# Substitutions on a Helical Minibinder Against a DUF3870 Protein

The target is a DUF3870 domain-containing protein from *Brevibacillus*.

Target sequence: MSRSNSLVMTAGFAEFPKDTSLHEVYRMIGCVMIVDKETETIHDISFTFVMELSNQFLANLLRGVSLRNGLDEVRKRLKESIKVPGVGAIQYAIQQAYDRYCELK

Starting binder sequence: SEEEEMADDLAELASFVLEQLKHNKGNPELAKAAVEVMRRVVRKFDSEEMRRAFRRFLKKVRPIYKGDKDMLEFVDEYQ

Backbone model:
């Protein structure tokens, strides 16, 4: 278990494309990402306004992923496992959270 | 400080969430999901600043759902 003093919380946001049902229901998605800065791995990640089952799936998919090569592994896992409209907004929200992490480290 | 920066990030997320809740008032399940995300984050950090930010968020959620007993009871469980 990672020490709490090695953990950093960041957030990012994205708007769903206007021509999707996700935009009609949610408009935007927020991402909160907790990074272990000693190992540079995703300790935990959660999304606002995503159904709880989908949120748990995404968290389990991405927990433990290394950020040492940026978001390459995150993008790979999302592309392989997520076949829904709006995945681009999810990726953008994660990118914003990652950029914030880079500013804070 | 690192604690203040993380609490500022939580406050920014809270402001985003509050705006979205005002836009989607008719869907209290989205509100519950958002509150649970915020609580999960606060639980990961043993920080009074984070707990204060969360409580301020909850105080702002309540007036959005004025008259919704289920939602108000849900919010009160976290105070």
């Amino acid at each position: 278990m990672s020490r709490s003093n090695s953990l950093v919380m960041t957030a990012g946001f994205a708007e769903f494309p206007k021509d999707t049902s996700l935009h009609e229901v949610y408009r935007m998605i927020g991402c909160v990402m907790i990074v272990d800065k000693e190992t540079e791995t995703i300790h935990d990640i959660s999304f606002t306004f995503v159904m709880e089952l989908s949120n748990q799936f995404l968290a389990n998919l991405l927990r433990g992923v290394s950020l040492r090569n940026g978001l390459d592994e995150v993008r790979k896992r999302l592309k392989e496992s997520i076949k829904v409209p709006g995945v681009g907004a999810i990726q953008y929200a994660i990118q914003q959270a990652y950029d914030r992490y880079c500013e804070l480290k | 400080s690192e604690e203040e920066e993380m609490a500022d990030d939580l406050a920014e997320l809270a402001s985003f969430v509050l705006e979205q809740l005002k836009h989607n008032k008719g869907n209290p399940e989205l509100a519950k999901a958002a509150v649970e995300v915020m609580r999960r984050v606060v639980r990961k950090f043993d920080s009074e600043e984070m707990r204060r930010a969360f409580r301020r968020f909850l105080k702002k959620v309540r007036p959005i759902y004025k008259g919704d007993k289920d939602m108000l009871e849900f919010v009160d469980e976290y105070q």

Every structure, contact and effect discussed here is computed, not measured: each is a likely but untested prediction from a structural model.

## Step 1: E5R, Q20M and F45L

The starting design is the first incumbent. E5 and Q20 lie on binder helix 1, and F45 is in the loop after helix 2. E5 sits near the target's R100 and L104, Q20 rests against the target's F49, and F45 covers the target's L7, M9 and I34. The triple variant is expected to be a weaker binder, so the incumbent stays. The model doesn't settle on a reliable arrangement, leaving no new contacts to read. One plausible contributor is E5R, which brings a positive charge towards the target's R100, also positive.

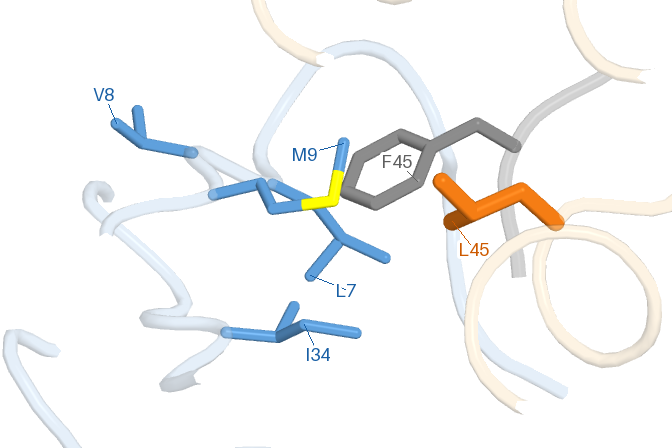
Close-up of F45L, with the old side chain in gray, the new one in orange and the target's L7, V8, M9 and I34 in blue. These views use one predicted model apiece and draw its polar contacts as dashes; only those that persist from model to model count as bonds in the text.

## Step 2: D9E, H23W and F45L

D9 and H23 are both on helix 1. In the incumbent, D9 lies against the target's M9 and forms a salt bridge with its R100, while H23 only grazes the target's R27. F45 again covers L7, M9 and I34 of the target. This combination is predicted to be deleterious and is set aside. Its interface can't be modelled with confidence either. D9E keeps the negative charge and adds length, so loss of charge can't be the explanation, and the responsible substitution remains unknown.

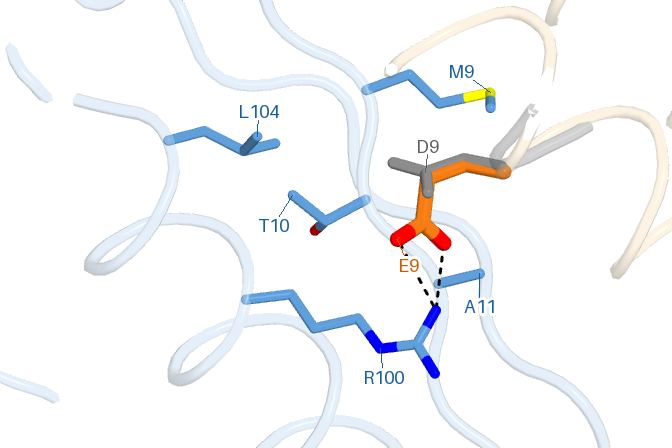
Close-up of D9E with the target's M9, T10, A11, R100 and L104.

## Step 3: L10K, L30I and R40K

L10, on helix 1, sits at the edge of the target's M9. On helix 2, L30 contacts the target's Y26 and F49, and R40 hydrogen-bonds to the target's S46. Together the three substitutions are predicted to diminish binding, and the incumbent is kept. No dependable contacts emerge for the variant. L10K may contribute, since it puts a charged side chain beside the hydrophobic M9. R40K preserves the positive charge, and L30I preserves hydrophobic character.

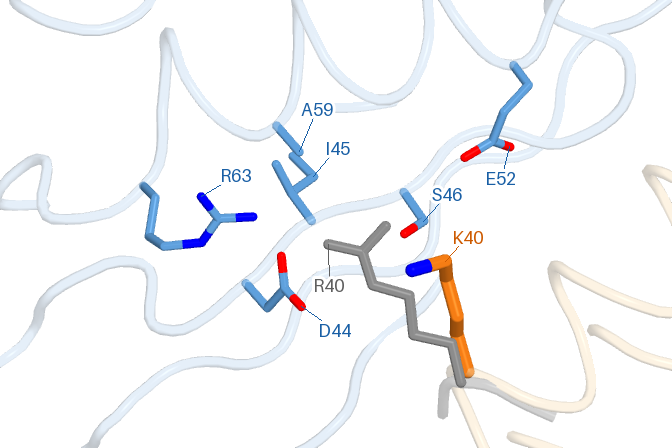
Close-up of R40K, the variant laid onto the earlier design's pose, with the target's D44, I45, S46, E52, A59 and R63.

## Step 4: E5Q, D9V and V37M

Here E5, near the target's R100 and L104, becomes a neutral glutamine. D9, which touches M9 and pairs with R100 on the target, becomes valine. On helix 2, V37, which contacts the target's S46, becomes methionine. The variant is expected to be a stronger binder and becomes the new incumbent. Q5 stays close to the target's L104, V9 now covers the target's M9, T10 and A11, and M37 reaches V32 as well as S46. Contacts from Q20 and L21 to the target's F49 disappear. A likely reason for the gain is added hydrophobic contact with the target's strands, though the three substitutions can't be separated.

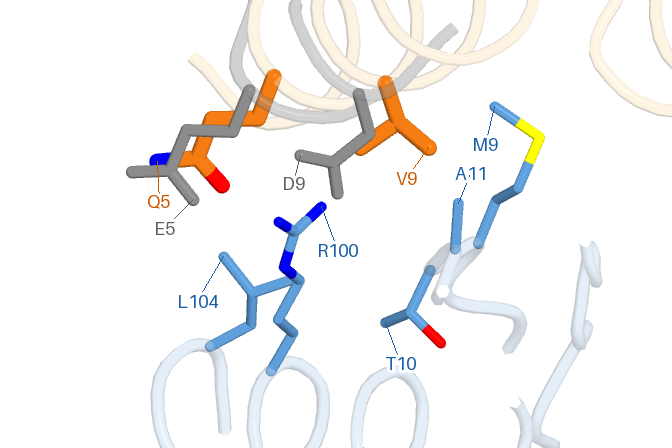
Close-up of D9V and E5Q with the target's M9, T10, A11, R100 and L104.

## Step 5: M6N

This single substitution is on helix 1, where M6 rests against the target's M9. Asparagine is smaller and polar. The change is predicted to be beneficial, and the N6 design takes over as incumbent. N6 still touches the target's M9, which is now also contacted by the binder's L10 and M50. Perhaps the smaller side chain leaves room for these neighbors. Because nothing else changes, the predicted gain belongs to M6N itself.

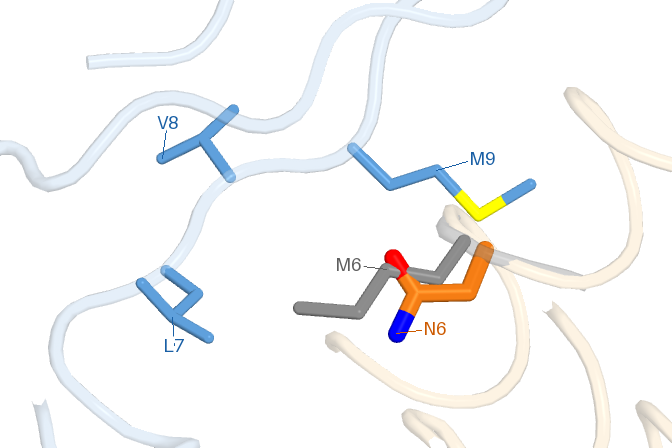
Close-up of M6N with the target's L7, V8 and M9.

## Step 6: V41A

V41, on helix 2, also lies against the target's M9. Alanine is hydrophobic too, but shorter. On its own, V41A is expected to reduce affinity, so valine is retained. A41 only just reaches the target's M9, and N6 loses its contact there. New contacts from Q5 to L104 and from M37 to T48 on the target evidently don't compensate. The simplest inference is that alanine is too small to cover M9 well.

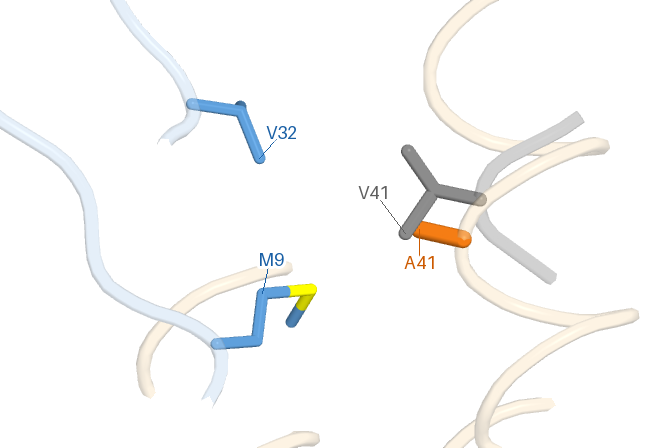
Close-up of V41A with the target's M9 and V32.

## Step 7: E2T, N6Y and L10V

All three positions are on helix 1. E2 hovers near the target's N5 and K37, while N6 and L10 both contact its M9. The variant is predicted to be strongly deleterious, and the incumbent is unchanged. The model offers no trustworthy placement for the new side chains. Tyrosine is much bulkier than asparagine and may crowd the surface around M9, but E2T and L10V came with it and could share the blame.

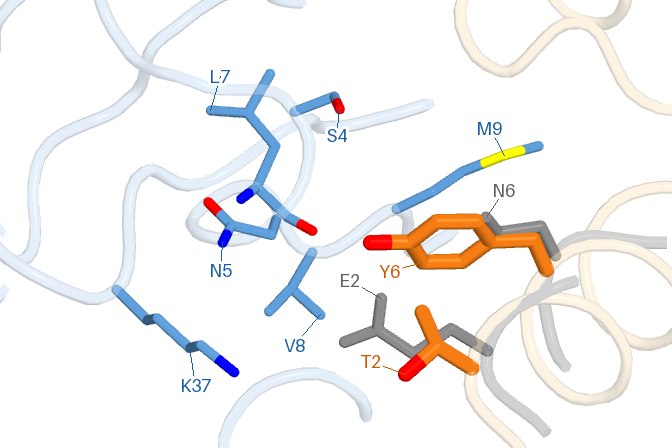
Close-up of N6Y and E2T, the variant laid onto the earlier design's pose, with the target's S4, N5, L7, V8, M9 and K37.

## Step 8: A33G

A33 is on helix 2, where its small side chain meets the target's V50. Glycine removes that side chain altogether. The substitution is predicted to be neutral, and the incumbent stays in place. G33 makes no lasting contact with the target, and a hydrogen bond between the binder's H23 and the target's R27 is lost as well. Alanine's side chain is a single methyl group, so there may be little contact to lose here.

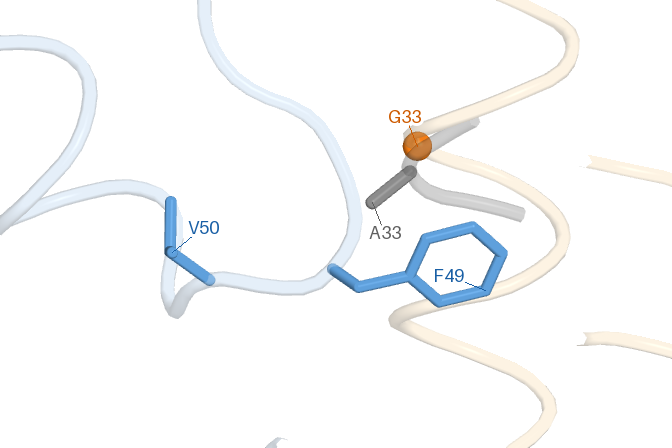
Close-up of A33G with the target's F49 and V50.

## Step 9: E2L, E29L and K44I

Three charged residues become hydrophobic. E2, on helix 1, is near the target's N5 and K37. E29, on helix 2, is at the fringe of the target's V50. K44, at the end of helix 2, touches the target's I34 and H43 and hydrogen-bonds to H43. The combination is predicted to boost binding and is carried forward as the incumbent. L2 now covers the target's V8, L29 reaches V50, and I44 contacts I34 and D44. N6 also hydrogen-bonds through its side chain to the backbone of the target's L7 and M9. A fair inference is that hydrophobic side chains suit V8, V50 and I34 better than charged ones, although no single substitution is isolated.

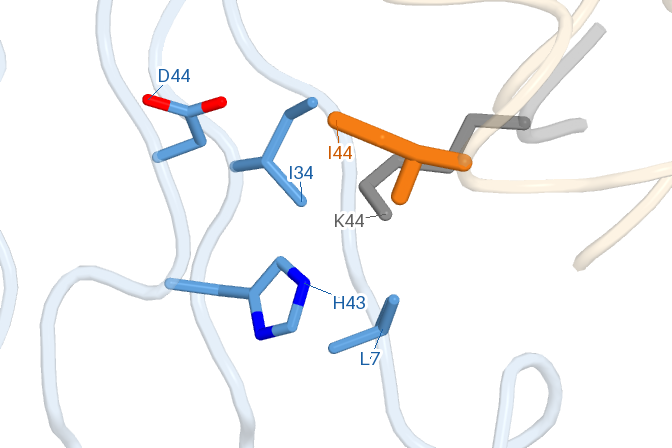
Close-up of K44I with the target's L7, I34, H43 and D44.

## Step 10: L10W, F45A and M50L

L10 contacts the target's M9, F45 covers L7, M9 and I34, and M50, on helix 3, lies near M9. The variant is predicted to be neutral overall, so the incumbent remains. W10 keeps its contact with the target's M9, while A45 and L50 come only marginally close to it. L13 gains the target's F13 and Q20 gains F49, but Q20 loses its hydrogen bond to the backbone of the target's M28. The larger tryptophan may offset what the small A45 gives up.

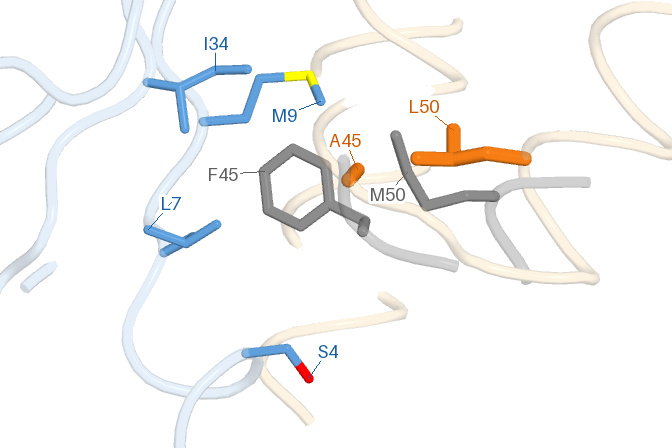
Close-up of F45A and M50L with the target's S4, L7, M9 and I34.

## Step 11: Q20G, A33Q and V41S

Q20 hydrogen-bonds to the backbone of the target's Y26 and M28, A33 touches V50, and V41 covers M9 and I34. This combination is expected to be a weaker binder and is not kept. G20 has only faint contact with the target's M28 and F49. Q33 does form hydrogen bonds to the backbone of F49 and V50, but S41 loses I34, and N6 loses its hydrogen bonds to the backbone of L7 and M9. Glycine has no side chain with which to replace Q20's hydrogen bonds, which may account for part of the loss.

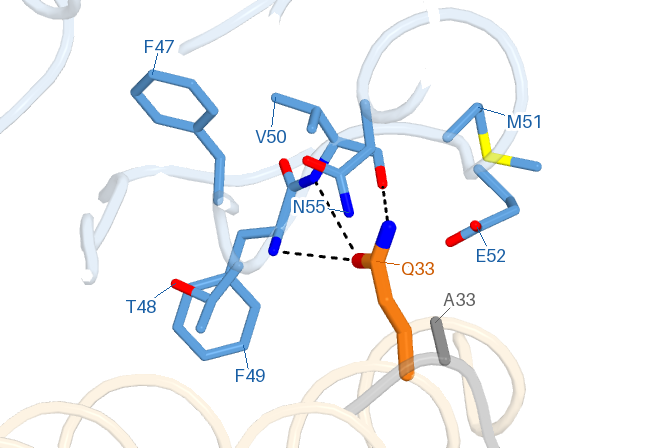
Close-up of A33Q with the target's F47, T48, F49, V50, M51, E52 and N55.

## Step 12: L2M, L13N and F16M

These substitutions are all on helix 1. L2 contacts the target's V8 and L13 its V32, while F16 sits among F13, M28, I29, G30 and T48. The variant is expected to be a much weaker binder, and the incumbent holds. Its predicted pose is too uncertain to interpret. L13N is one suspect, because it places a polar side chain where L13 met the hydrophobic V32, but F16M changes a central residue at the same time.

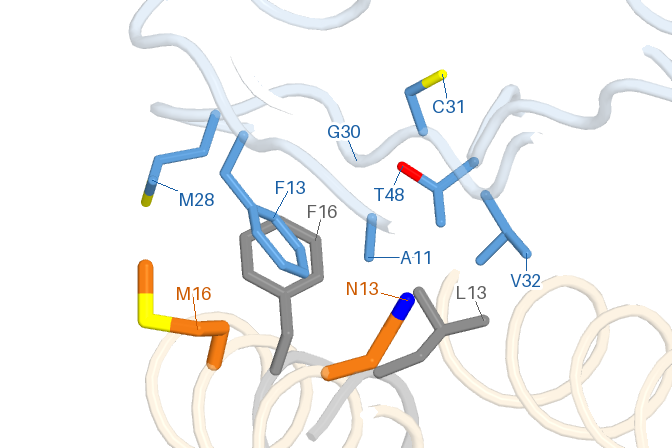
Close-up of F16M and L13N with the target's A11, F13, M28, G30, C31, V32 and T48.

## Step 13: E12R

E12, on helix 1, touches the target's F13 and forms a salt bridge with its R100. Arginine reverses the charge. Even so, this single substitution is predicted to be neutral, and E12 stays in the incumbent. R12 ends up near the like-charged R100, and both L2's contact with V8 and N6's hydrogen bonds to the target's backbone are lost. In return, L13 gains the target's F13, M37 gains V32 and F45 gains V8. These hydrophobic contacts may balance the unfavorable charge.

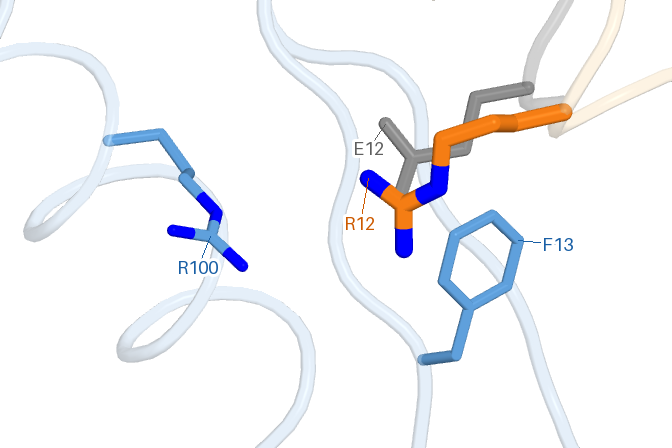
Close-up of E12R with the target's F13 and R100.

## Step 14: L10W, F16T and L29V

L10 touches the target's M9, F16 contacts F13, M28, I29, G30 and T48, and L29 meets V50. Together the changes are predicted to diminish binding, so the incumbent is retained. W10 still reaches the target's M9, but T16 keeps only F13 of its five partners, and V29 shifts to M51. The smaller, more polar threonine probably can't replace phenylalanine's broad contact, though L29V may also contribute.

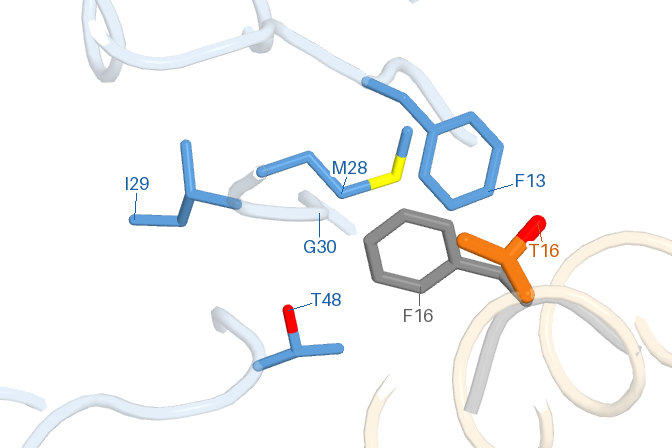
Close-up of F16T with the target's F13, M28, I29, G30 and T48.

## Step 15: E12M, A33F and R40M

E12 and R40 form salt bridges with the target's R100 and E52 respectively, and A33 touches V50. The triple variant is predicted to be highly deleterious and is rejected. M12 keeps the target's F13 but not the salt bridge, F33 moves onto N55, and M40 lies only loosely near I34, D44 and S46. Uncharged methionine can't maintain either salt bridge. Since E12R alone appeared neutral, R40M and the bulky F33 are the stronger suspects, but they aren't separated.

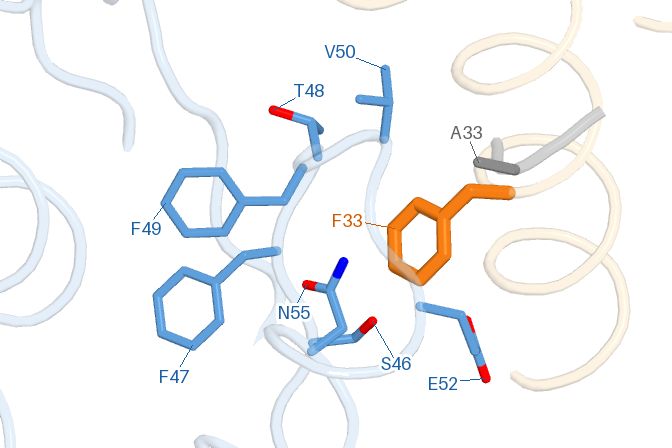
Close-up of A33F with the target's S46, F47, T48, F49, V50, E52 and N55.

## Step 16: L2M

L2, near the start of helix 1, covers the target's V8. Methionine is also hydrophobic, but unbranched and more flexible. Alone, L2M is predicted to have no appreciable effect, and the incumbent keeps leucine. M2 holds no stable contact, and N6 loses its hydrogen bonds to the backbone of the target's L7 and M9. Meanwhile L13 switches from V32 to F13, M37 gains V32 and F45 gains V8. The new hydrophobic contacts may make up for the losses.

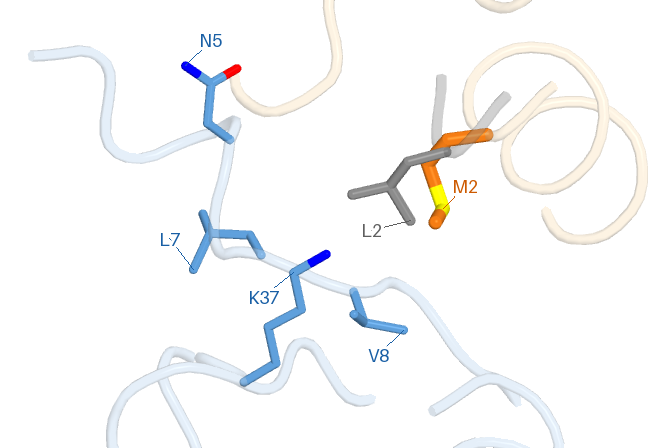
Close-up of L2M with the target's N5, L7, V8 and K37.

## Step 17: D8Q, S15D and F45L

D8 and S15 are on helix 1 and don't touch the target. F45, in the loop, covers the target's L7, M9 and I34. This set is expected to enhance affinity and becomes the incumbent. Q8 and D15 remain away from the target, and L45 keeps all three of F45's partners. V9 gains the target's A11, Q20 gains a hydrogen bond to R27, and M37 exchanges S46 for V32. The contacts don't clearly explain the improvement. Leucine evidently preserves the hydrophobic contact, but F45L also appeared in two weaker combinations, so it can't be given the credit.

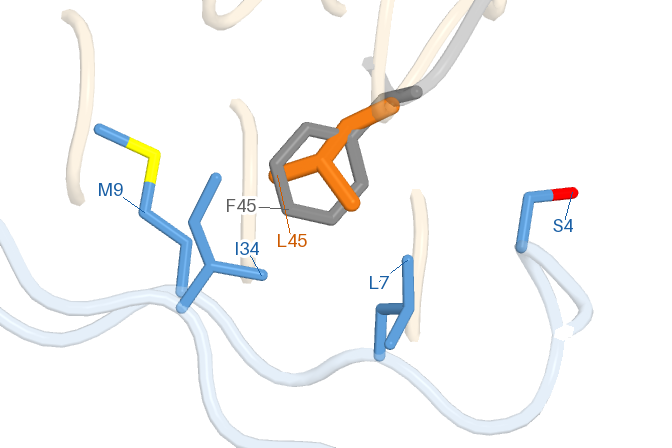
Close-up of F45L with the target's S4, L7, M9 and I34.

## Step 18: Q20Y, A33D and L45M

Q20 hydrogen-bonds to the backbone of the target's Y26 and M28, and to R27. A33 touches V50, and L45 covers L7, M9 and I34. The variant is predicted to be severely deleterious, and the incumbent is unchanged. Y20 retains the hydrogen bond to the backbone of Y26 and contacts Y26 and F49, but loses the other two hydrogen bonds. M45 loses the target's M9, and D33 sits near the target's E52. Repulsion between those two negative charges is a likely contributor, though not an isolated one.

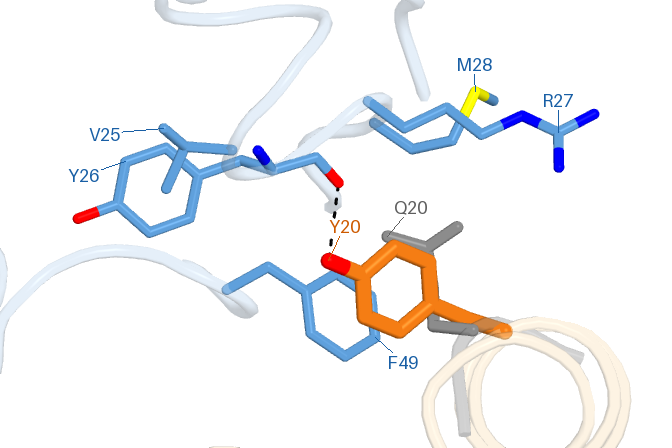
Close-up of Q20Y with the target's V25, Y26, R27, M28 and F49.

## Step 19: L13A, F16Y and Q20E

L13 contacts the target's V32, F16 sits among F13, M28, I29, G30 and T48, and Q20 hydrogen-bonds to R27 and to the backbone of Y26 and M28. The combined change is predicted to be neutral, so the incumbent stands. A13 moves to the target's F13, and Y16 keeps only F13 and M28. E20 trades its hydrogen bonds for a salt bridge with R27. That pairing of opposite charges may offset the contacts lost elsewhere.

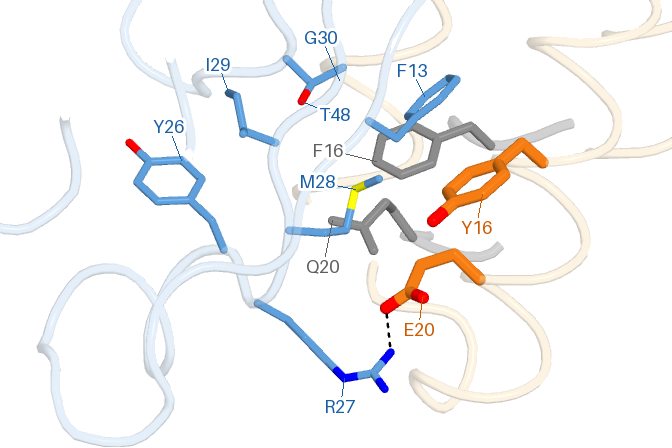
Close-up of F16Y and Q20E with the target's F13, Y26, R27, M28, I29, G30 and T48.

## The best design

The overall best is the design from step 17, which is expected to be a far stronger binder than the starting design.

Final binder sequence: SLEEQNAQVLAELADFVLEQLKHNKGNPLLAKAAVEMMRRVVRILDSEEMRRAFRRFLKKVRPIYKGDKDMLEFVDEYQ

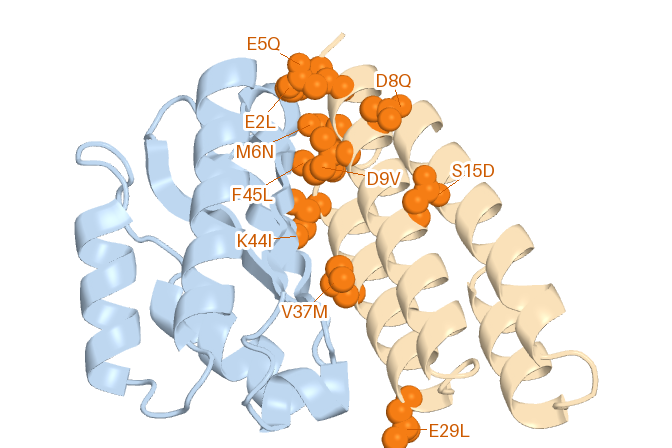
The whole final complex, with the target in pale blue, the binder in pale orange and the side chains that differ from the start as orange spheres.

## What this target wants from a binder

The predictions favor a largely hydrophobic helical face against the target's strands. On helix 1, V9 and L10 cover the target's M9, and F16 reaches F13, M28, I29, G30 and T48. Position 16 seems to want a large aromatic side chain: tyrosine appears in a neutral combination, threonine and methionine in weaker ones. Position 13 favors a hydrophobic residue, with asparagine a doubtful choice. Position 2 accepts leucine or methionine.

On helix 2, V41 has the clearest support, since shortening it to alanine is predicted to weaken binding by itself. I44 and L45 extend the hydrophobic contact to the target's I34, although the benefit of each is unproven. Position 33 should stay small: glycine is predicted to be neutral, while glutamine, phenylalanine and aspartate all occur in weaker combinations.

Polar groups help in particular places. N6 is supported by a single substitution, and its side chain can hydrogen-bond to the backbone of the target's L7 and M9. Q20 suits the target's Y26, R27 and M28, and glutamate may serve there too. R40 pairs with the target's E52 and is best kept. E12 pairs with R100, but that salt bridge looks dispensable.

The predictions advise against bulk at positions 6 and 33, a positive charge near the target's R100 at position 5, and a negative charge near its E52. Most of these cautions come from combined substitutions, so testing them one at a time would be the natural next step.